# Tuning an antibody Fv against a putative sigma-54 modulation protein

The target is a putative sigma-54 modulation protein from *Wenyingzhuangia*, or possibly one domain of it. Its site consists of a helical surface and the loop that leads into it.

Target sequence: MEINFEYPNVSASDRLEAYAIEKLKNLDVKYNFLINADVYFKKENTTSDKTGAICGIRIHGNGVTFFAEASKDNFENAVLEVIKELEPQLKKKKSKLASH

Starting antibody Fv: VH: QVQLQQSDAELVKPGASVKISCKASGYTFTNYDMHWAKQKPEQGLEWIGYINPGNGNTKYNEKFKGKATLTADKSSSTAYMQLNSLTSEDSAVYFCKRESFKHWGQGTTLTVSS VL: DIQMTQSPASLSVSVGETVTITCRASENIKVYLAWYQQKQGKSPQLLVYAVSTLGDGVPSRFSGSGSGTQYSLKINSLQSEDFGSYYCQHYGIDYVTFGGGTRLEIK

Predicted starting complex, target first:
């Protein structure tokens, strides 16, 4: 699966990319119909230390798009939440493909 | 296409200072930290530090504090490393490297000769 | 600071052989490891990042693996262009550490 990163108004991070790649690679092993993913990181202006680090992931799989976005206290936690939200969507698609 | 073009080789005397440049093209300069590394002949790589060109923030390997000063010029998309109080131990090839693993400058050879 | 111990320091092998180079970290570095190839007189070139992801245009005979404190670069069926130096790199939050390097020479 090809993975692309975008950083609207935040600095790029080799560590964030590696973290996201690990999580997406785990999904790619479980769901063999995935083609590519677009990952973005952005920051909200907030005085709260509990939110403001945003991750969004769009996964494309042979004519189907899966999407989730989360805002957390840091970008790594945002990635984890997005993966958690994507997996039910991917399980549903996998079940439909297995029936053929 | 991302390119990092470093300044030419330098021959300098002990005690002098030198400023090595790394001109970036093919990407948004302010979105990526710029790292610097040192490689002495027949030795490994040493990390010197990085600069965030967007806000000027720097971080240095403790070994290079006081030796190296990192700056960036947004208008020319150029990162700079100044090395002070040169000795023969500073003779090396110096590389700039953009954060994202993939892009290194071609290296700048510094020779400090009495 | 994290220490990276790379082995072997040098290796003499023939074209067509399979080689494994290892890096040991002084603590768990998770996925934050890259591998570079460096030809003499040139800048390092990315081979692998995030432990096992091949860089663009890198031949599939290269592979990375590992977790925790033990990481490896494997080169299957060496080609003549694969001789040179190899470095692992850990990238921490605010610092970078390189392994000591492995010189791969033709037998």
């Amino acid at each position: 699966m090809e993975i692309n990163f975008e950083y609207p108004n935040v600095s790029a991070s080799d560590r964030l990319e590696a973290y996201a790649i690990e999580k997406l690679k785990n999904l790619d092993v479980k769901y063999n119909f995935l083609i590519n993913a677009d990952v973005y990181f952005k920051k909200e202006n907030t005085t709260s230390d509990k939110t403001g680090a945003i991750c969004g992931i769009r996964i494309h799989g042979n004519g189907v798009t899966f999407f989730a976005e989360a805002s957390k206290d840091n970008f790594e936690n945002a990635v984890l939440e997005v993966i958690k939200e994507l997996e039910p969507q991917l399980k549903k698609k996998k079940s439909k493909l297995a029936s053929h | 296409q991302v390119q990092l073009q470093q300044s030419d080789a330098e021959l300098v005397k002990p005690g002098a200072s030198v400023k090595i440049s790394c001109k970036a093209s093919g990407y948004t300069f302010t979105n990526y930290d710029m790292h610097w590394a040192k490689q002495k002949p027949e030795q490994g790589l040493e990390w010197i530090g990085y600069i965030n060109p967007g806000n000027g923030n720097t971080k240095y390997n403790e070994k290079f504090k006081g030796k190296a000063t990192l700056t960036a010029d947004k208008s020319s998309s150029t990162a700079y490393m100044q090395l002070n109080s040169l000795t023969s131990e500073d003779s090396a090839v110096y590389f700039c490297k953009r954060e994202s693993f993939k892009h290194w400058g071609q290296g700048t050879t510094l020779t400090v000769s009495s | 600071d994290i220490q990276m111990t790379q082995s072997p320091a040098s290796l003499s092998v023939s074209v067509g052989e399979t080689v494994t180079i290892t890096c040991r970290a002084s603590e768990n570095i998770k996925v934050y490891l890259a591998w570079y190839q460096q030809k003499q007189g040139k800048s390092p070139q990315l081979l692998v990042y995030a432990v096992s992801t091949l860089g663009d245009g890198v031949p599939s005979r290269f592979s990375g693996s590992g977790s925790g404190t033990q990481y490896s670069l494997k080169i299957n069926s060496l080609q003549s262009e694969d001789f040179g130096s190899y470095y692992c790199q850990h990238y921490g939050i605010d610092y970078v550490t390189f392994g000591g390097g492995t010189r791969l020479e033709i037998k």

Residues are numbered sequentially along each chain, not by an antibody convention. Binder residues carry the prefix VH or VL, and unprefixed residues are the target's. All structures and binding outcomes here are computed, and none comes from a measurement.

In the starting model, VH meets the loop at S11, A12 and S13 and gathers around D14, which forms a salt bridge with VH K97. VL follows the helix past R15, A18, I21 and E22 to K25. Each mutant is built on, and compared with, the best design so far, called the current lead.

## 1. VL Y91F

VL Y91, in CDR-L3, lies against D14, R15 and A18, and its backbone hydrogen-bonds to R15. What is modeled here is the removal of its hydroxyl, and it appears to enhance binding. The mutant becomes the current lead.

Phenylalanine keeps the same contacts, so they do not explain the gain. One possibility is that the ring does the useful work, while the hydroxyl is costly to withdraw from water.

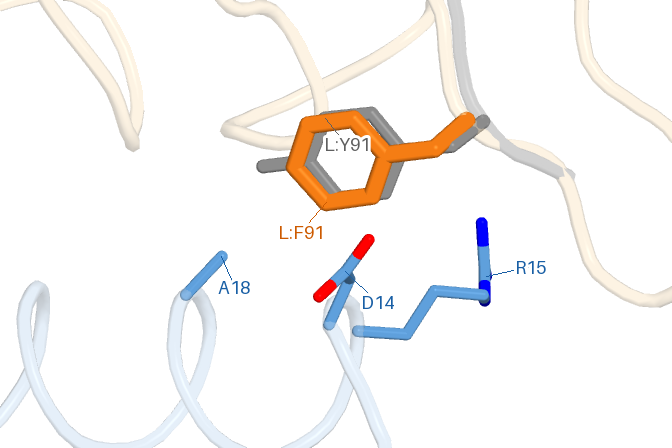
VL Y91F, with the old side chain in gray, the new one in orange and target residues D14, R15 and A18 in blue. The close-ups each come from a single predicted structure, whose polar contacts are dashed; the text counts only contacts that most of the models share.

## 2. VH F101H

In CDR-H3, VH F101 rests on D14 and makes a backbone hydrogen bond to it. The predicted consequence of a histidine here is strengthened binding, and the mutation is carried forward.

VH H101 still touches D14, although the hydrogen bond is absent from this model. A smaller, polar ring may be a better neighbor for a carboxylate than a phenyl group is.

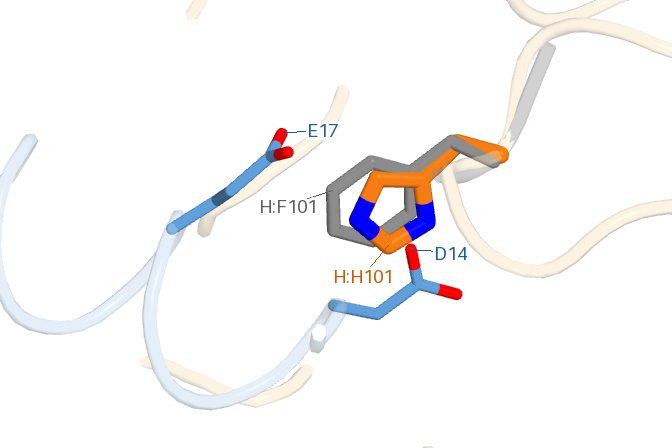
VH F101H beside target residues D14 and E17.

## 3. VL Y32L

The ring of VL Y32, in CDR-L1, covers R15 and A18. In the VL Y32L mutant, binding is predicted to be far weaker than in the current lead, so tyrosine stays.

Leucine reaches R15 but not A18, and the backbone hydrogen bond from VL F91 to R15 disappears. A branched aliphatic group probably cannot replace the long, flat tyrosine against this part of the helix.

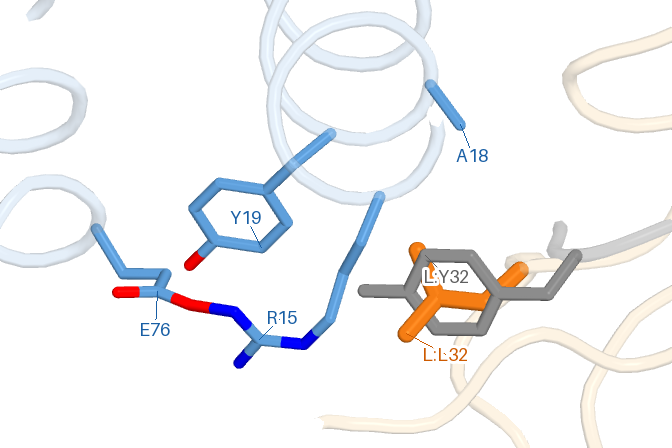
VL Y32L with target residues R15, A18, Y19 and E76.

## 4. VH Y32W

VH Y32, in CDR-H1, sits against A12 in the target loop. The modeled change is to tryptophan, and it appears to impair binding severely. The current lead is unchanged.

Tryptophan also touches A12, so the contacts leave the loss unexplained. Its larger ring system may be hard to accommodate beside the loop.

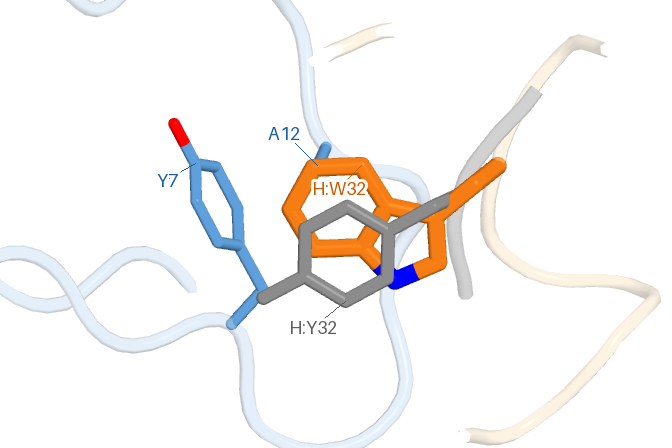
VH Y32W near target residues Y7 and A12.

## 5. VL F91Q

VL F91 spans D14, R15 and A18, with a backbone hydrogen bond to R15. The computed consequence of glutamine here is weakened binding, and phenylalanine is retained.

Glutamine keeps the hydrogen bond and the contact with R15 but gives up D14 and A18. Nearby, VL I93 loses touch with R15. A flexible amide seems to fill this space less well than a ring.

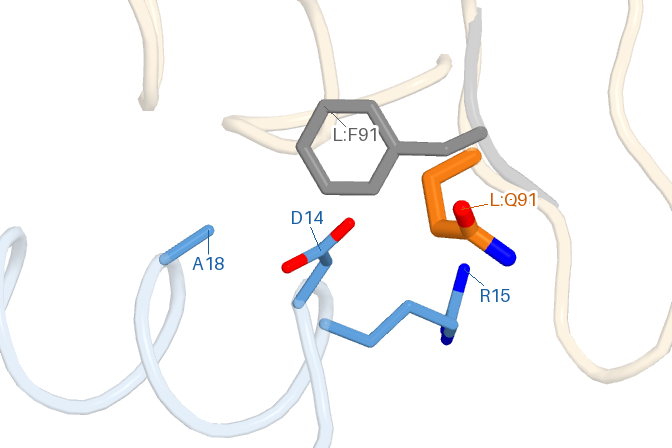
VL F91Q with target residues D14, R15 and A18.

## 6. VH N52S

In the current lead, VH N52 of CDR-H2 only grazes S11. In the VH N52S mutant, predicted binding is about as strong as before, and the mutation is not adopted.

The shorter serine makes no consistent contact with the target. The asparagine's marginal contact apparently contributes little in this background.

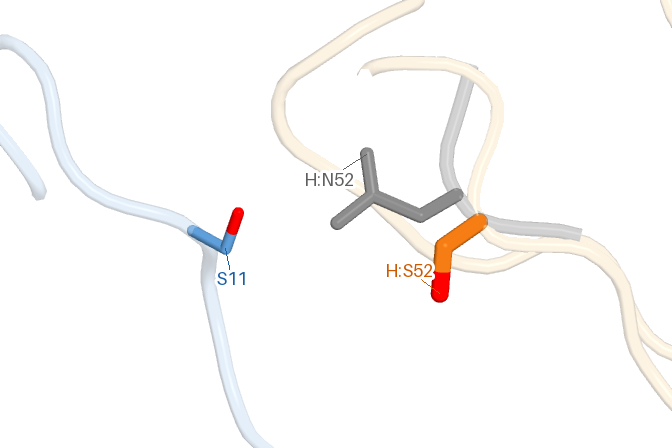
VH N52S and target residue S11.

## 7. VL Y49T

The framework residue VL Y49 leans on I21. The model now places threonine there, which appears to leave binding essentially unaffected. The current lead stands.

Threonine scarcely reaches I21, which suggests that this aromatic contact is dispensable. A residue can lie in an interface without contributing much to it.

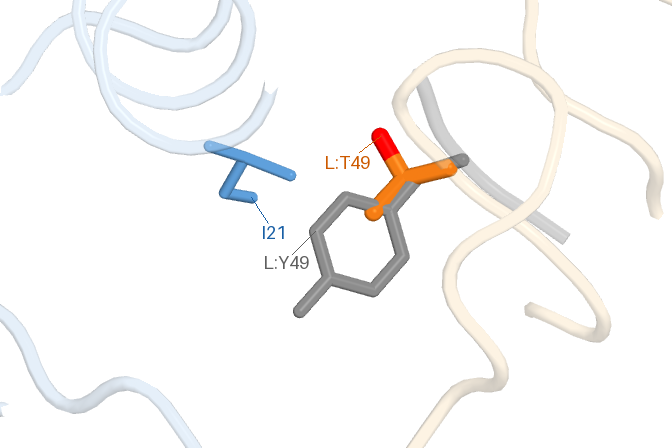
VL Y49T and target residue I21.

## 8. VL S52W

VL S52, in CDR-L2, hydrogen-bonds to K25. The expected consequence of tryptophan at this position is roughly preserved binding, and the current lead keeps its serine.

Tryptophan lies across E22 and K25, but neither it nor VL T53 now hydrogen-bonds to K25. VL D56 also comes close to the like-charged E2. The added packing may offset these polar costs.

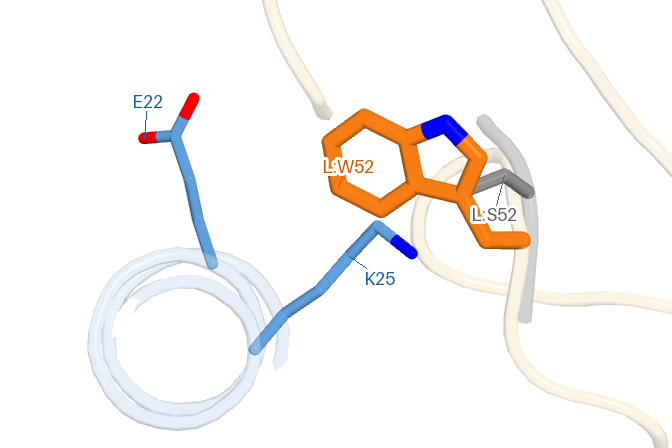
VL S52W beside target residues E22 and K25.

## 9. VL S52G + VL T53I

VL S52 and VL T53 both hydrogen-bond to K25. In the mutant with glycine and isoleucine in their places, modeled binding is weaker than in the current lead. Neither mutation is kept.

Glycine has no stable target contact, and isoleucine settles against I21. Leaving K25 without these partners is a plausible cause, as is the flexibility of glycine, but the effects of the two mutations cannot be separated.

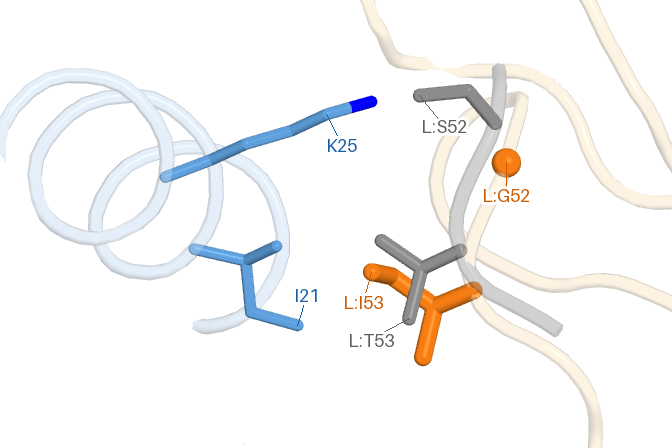
VL S52G + VL T53I with target residues I21 and K25.

## 10. VL Y32K + VL G92M

VL Y32 contacts R15 and A18, while VL G92 in CDR-L3 just brushes R15. Lysine and methionine are modeled in their places, and together they appear to impair binding greatly. The pair is discarded.

The mutant cannot be placed reliably on the target, so its contacts are unknown. Lysine might repel R15 and methionine might crowd it, but neither can be singled out.

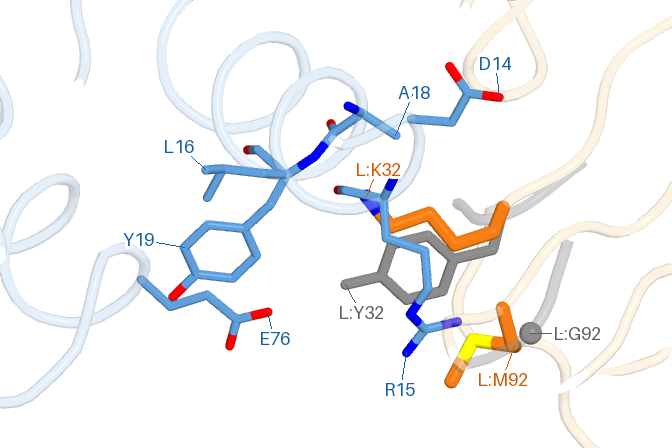
VL Y32K + VL G92M, superimposed on the current lead's pose, with target residues D14, R15, L16, A18, Y19 and E76.

## 11. VH N31S + VL F91S

VH N31, in CDR-H1, shares a backbone-to-backbone hydrogen bond with A12, and VL F91 lies against D14, R15 and A18. The predicted consequence of serine at both positions is weakened binding, so the current lead stays.

The backbone hydrogen bonds to A12 and R15 survive, but VL S91 loses the ring's packing and VL I93 again parts from R15. The resemblance to VL F91Q points to the missing ring, although VH N31S may also contribute.

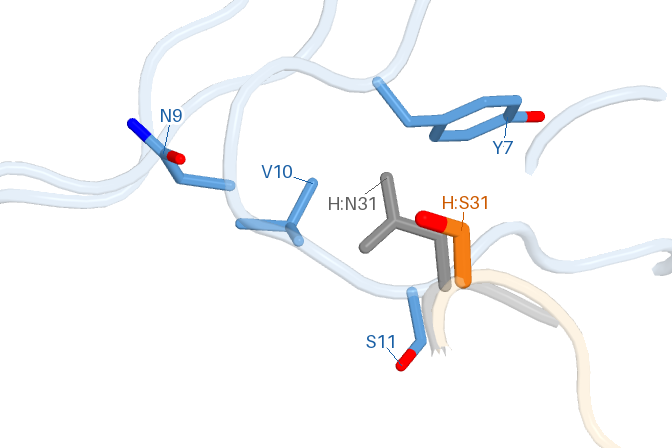
The VH N31S mutation with target residues Y7, N9, V10 and S11.

## 12. VL T53D

VL T53 offers K25 a hydrogen bond. In the VL T53D mutant, computed binding is about as strong as in the current lead, which keeps its threonine.

Aspartate touches I21 and K25 without forming the salt bridge its charge might suggest. VL Y49 gains contact with D14 and E17 and a hydrogen bond to the D14 backbone, while VH H101 loses its packing against D14. These changes may roughly cancel.

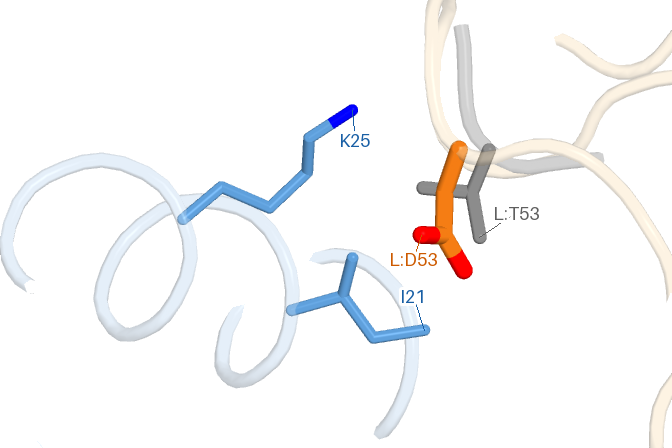
VL T53D beside target residues I21 and K25.

## 13. VL Y32H

VL Y32 rests on R15 and A18. What is modeled in this case is histidine, and it appears to impair binding sharply. Tyrosine is retained.

Histidine touches R15 and hydrogen-bonds to it but, like leucine, misses A18. Elsewhere, VH E99 gains contact with A12 and VH S100 hydrogen-bonds to E17. Tyrosine's reach across the helix seems to matter more than these additions.

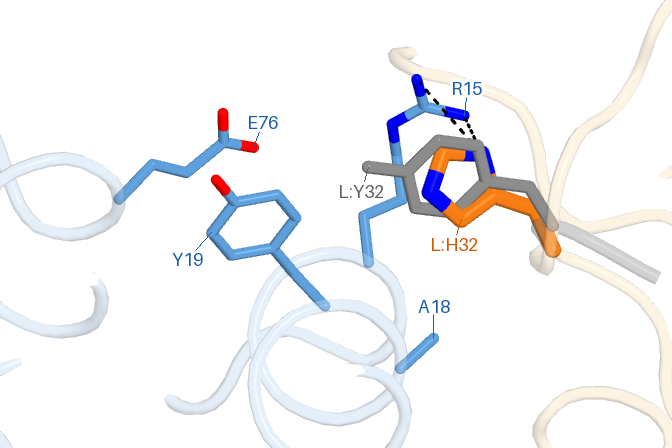
VL Y32H with target residues R15, A18, Y19 and E76.

## 14. VH N31T + VH D33P

VH N31 hydrogen-bonds to A12 through the backbone, whereas VH D33 has no lasting target contact. The predicted consequence of threonine and proline at these CDR-H1 positions is strengthened binding. Both mutations enter the current lead.

VH T31 keeps the backbone bond and adds contact with Y7, while VH P33 only skims A12. Around them, VH Y32 reaches Y7, VH N52 hydrogen-bonds to S11 and VH E99 meets A12. Threonine may supply useful packing, and proline may stiffen CDR-H1 while removing a charge, but the credit belongs to the pair.

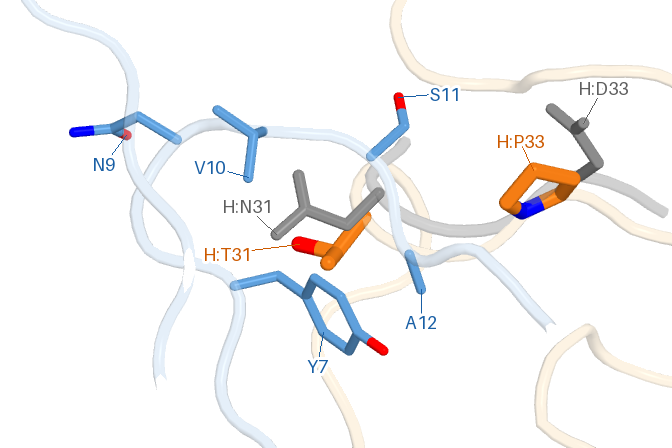
VH N31T + VH D33P with target residues Y7, N9, V10, S11 and A12.

## 15. VH S100A

VH S100, in CDR-H3, hydrogen-bonds to D14 through its backbone. In the VH S100A mutant, binding is expected to be about as strong as in the current lead, and the mutation is not taken up.

Alanine makes the same bond, which probably explains the tolerance. VH H101 gains a hydrogen bond to E17 and VL Y49 touches D14, with no clear net benefit.

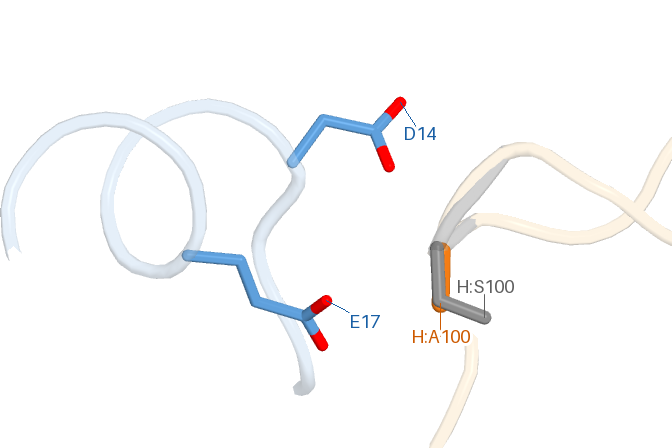
VH S100A near target residues D14 and E17.

## The final design

The best design overall is mutant 14, which carries VH N31T + VH D33P + VH F101H + VL Y91F. It is predicted to bind far better than the starting Fv. Its interface is modeled with confidence and includes a backbone hydrogen bond from VH H101 to D14.

Final sequence: VH: QVQLQQSDAELVKPGASVKISCKASGYTFTTYPMHWAKQKPEQGLEWIGYINPGNGNTKYNEKFKGKATLTADKSSSTAYMQLNSLTSEDSAVYFCKRESHKHWGQGTTLTVSS VL: DIQMTQSPASLSVSVGETVTITCRASENIKVYLAWYQQKQGKSPQLLVYAVSTLGDGVPSRFSGSGSGTQYSLKINSLQSEDFGSYYCQHFGIDYVTFGGGTRLEIK

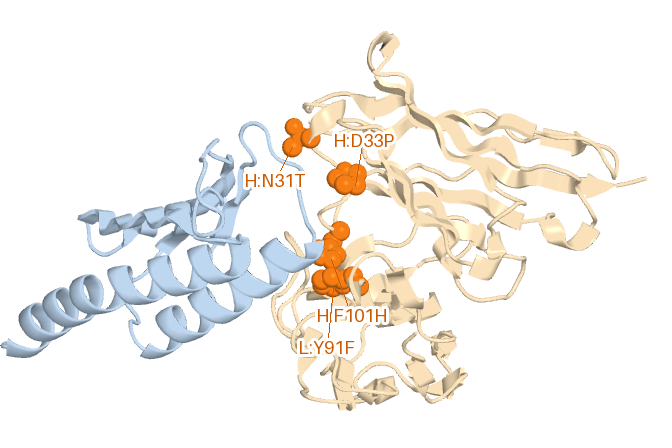
The final complex, with the target in pale blue, the binder in pale orange and the side chains that differ from the start as orange spheres.

## What this target wants from a binder

On the helix, the predictions favor aromatic rings that cover both R15 and A18: tyrosine at VL 32 and phenylalanine at VL 91. Around D14, the favored design keeps the salt bridge from VH K97 and backbone hydrogen bonds from CDR-H3, with histidine preferred to phenylalanine at VH 101. Along the loop from Y7 to A12, the models favor tyrosine at VH 32, flanked by VH T31 and VH P33 together.

The single mutations tried at VH 52, VH 100, VL 49, VL 52 and VL 53 change predicted binding little, although VL S52G + VL T53I together weaken it. The changes to avoid, by these predictions, are tryptophan at VH 32, loss of the ring at VL 91 and replacement of VL Y32 by a side chain that falls short of A18, even one that brings a new hydrogen bond.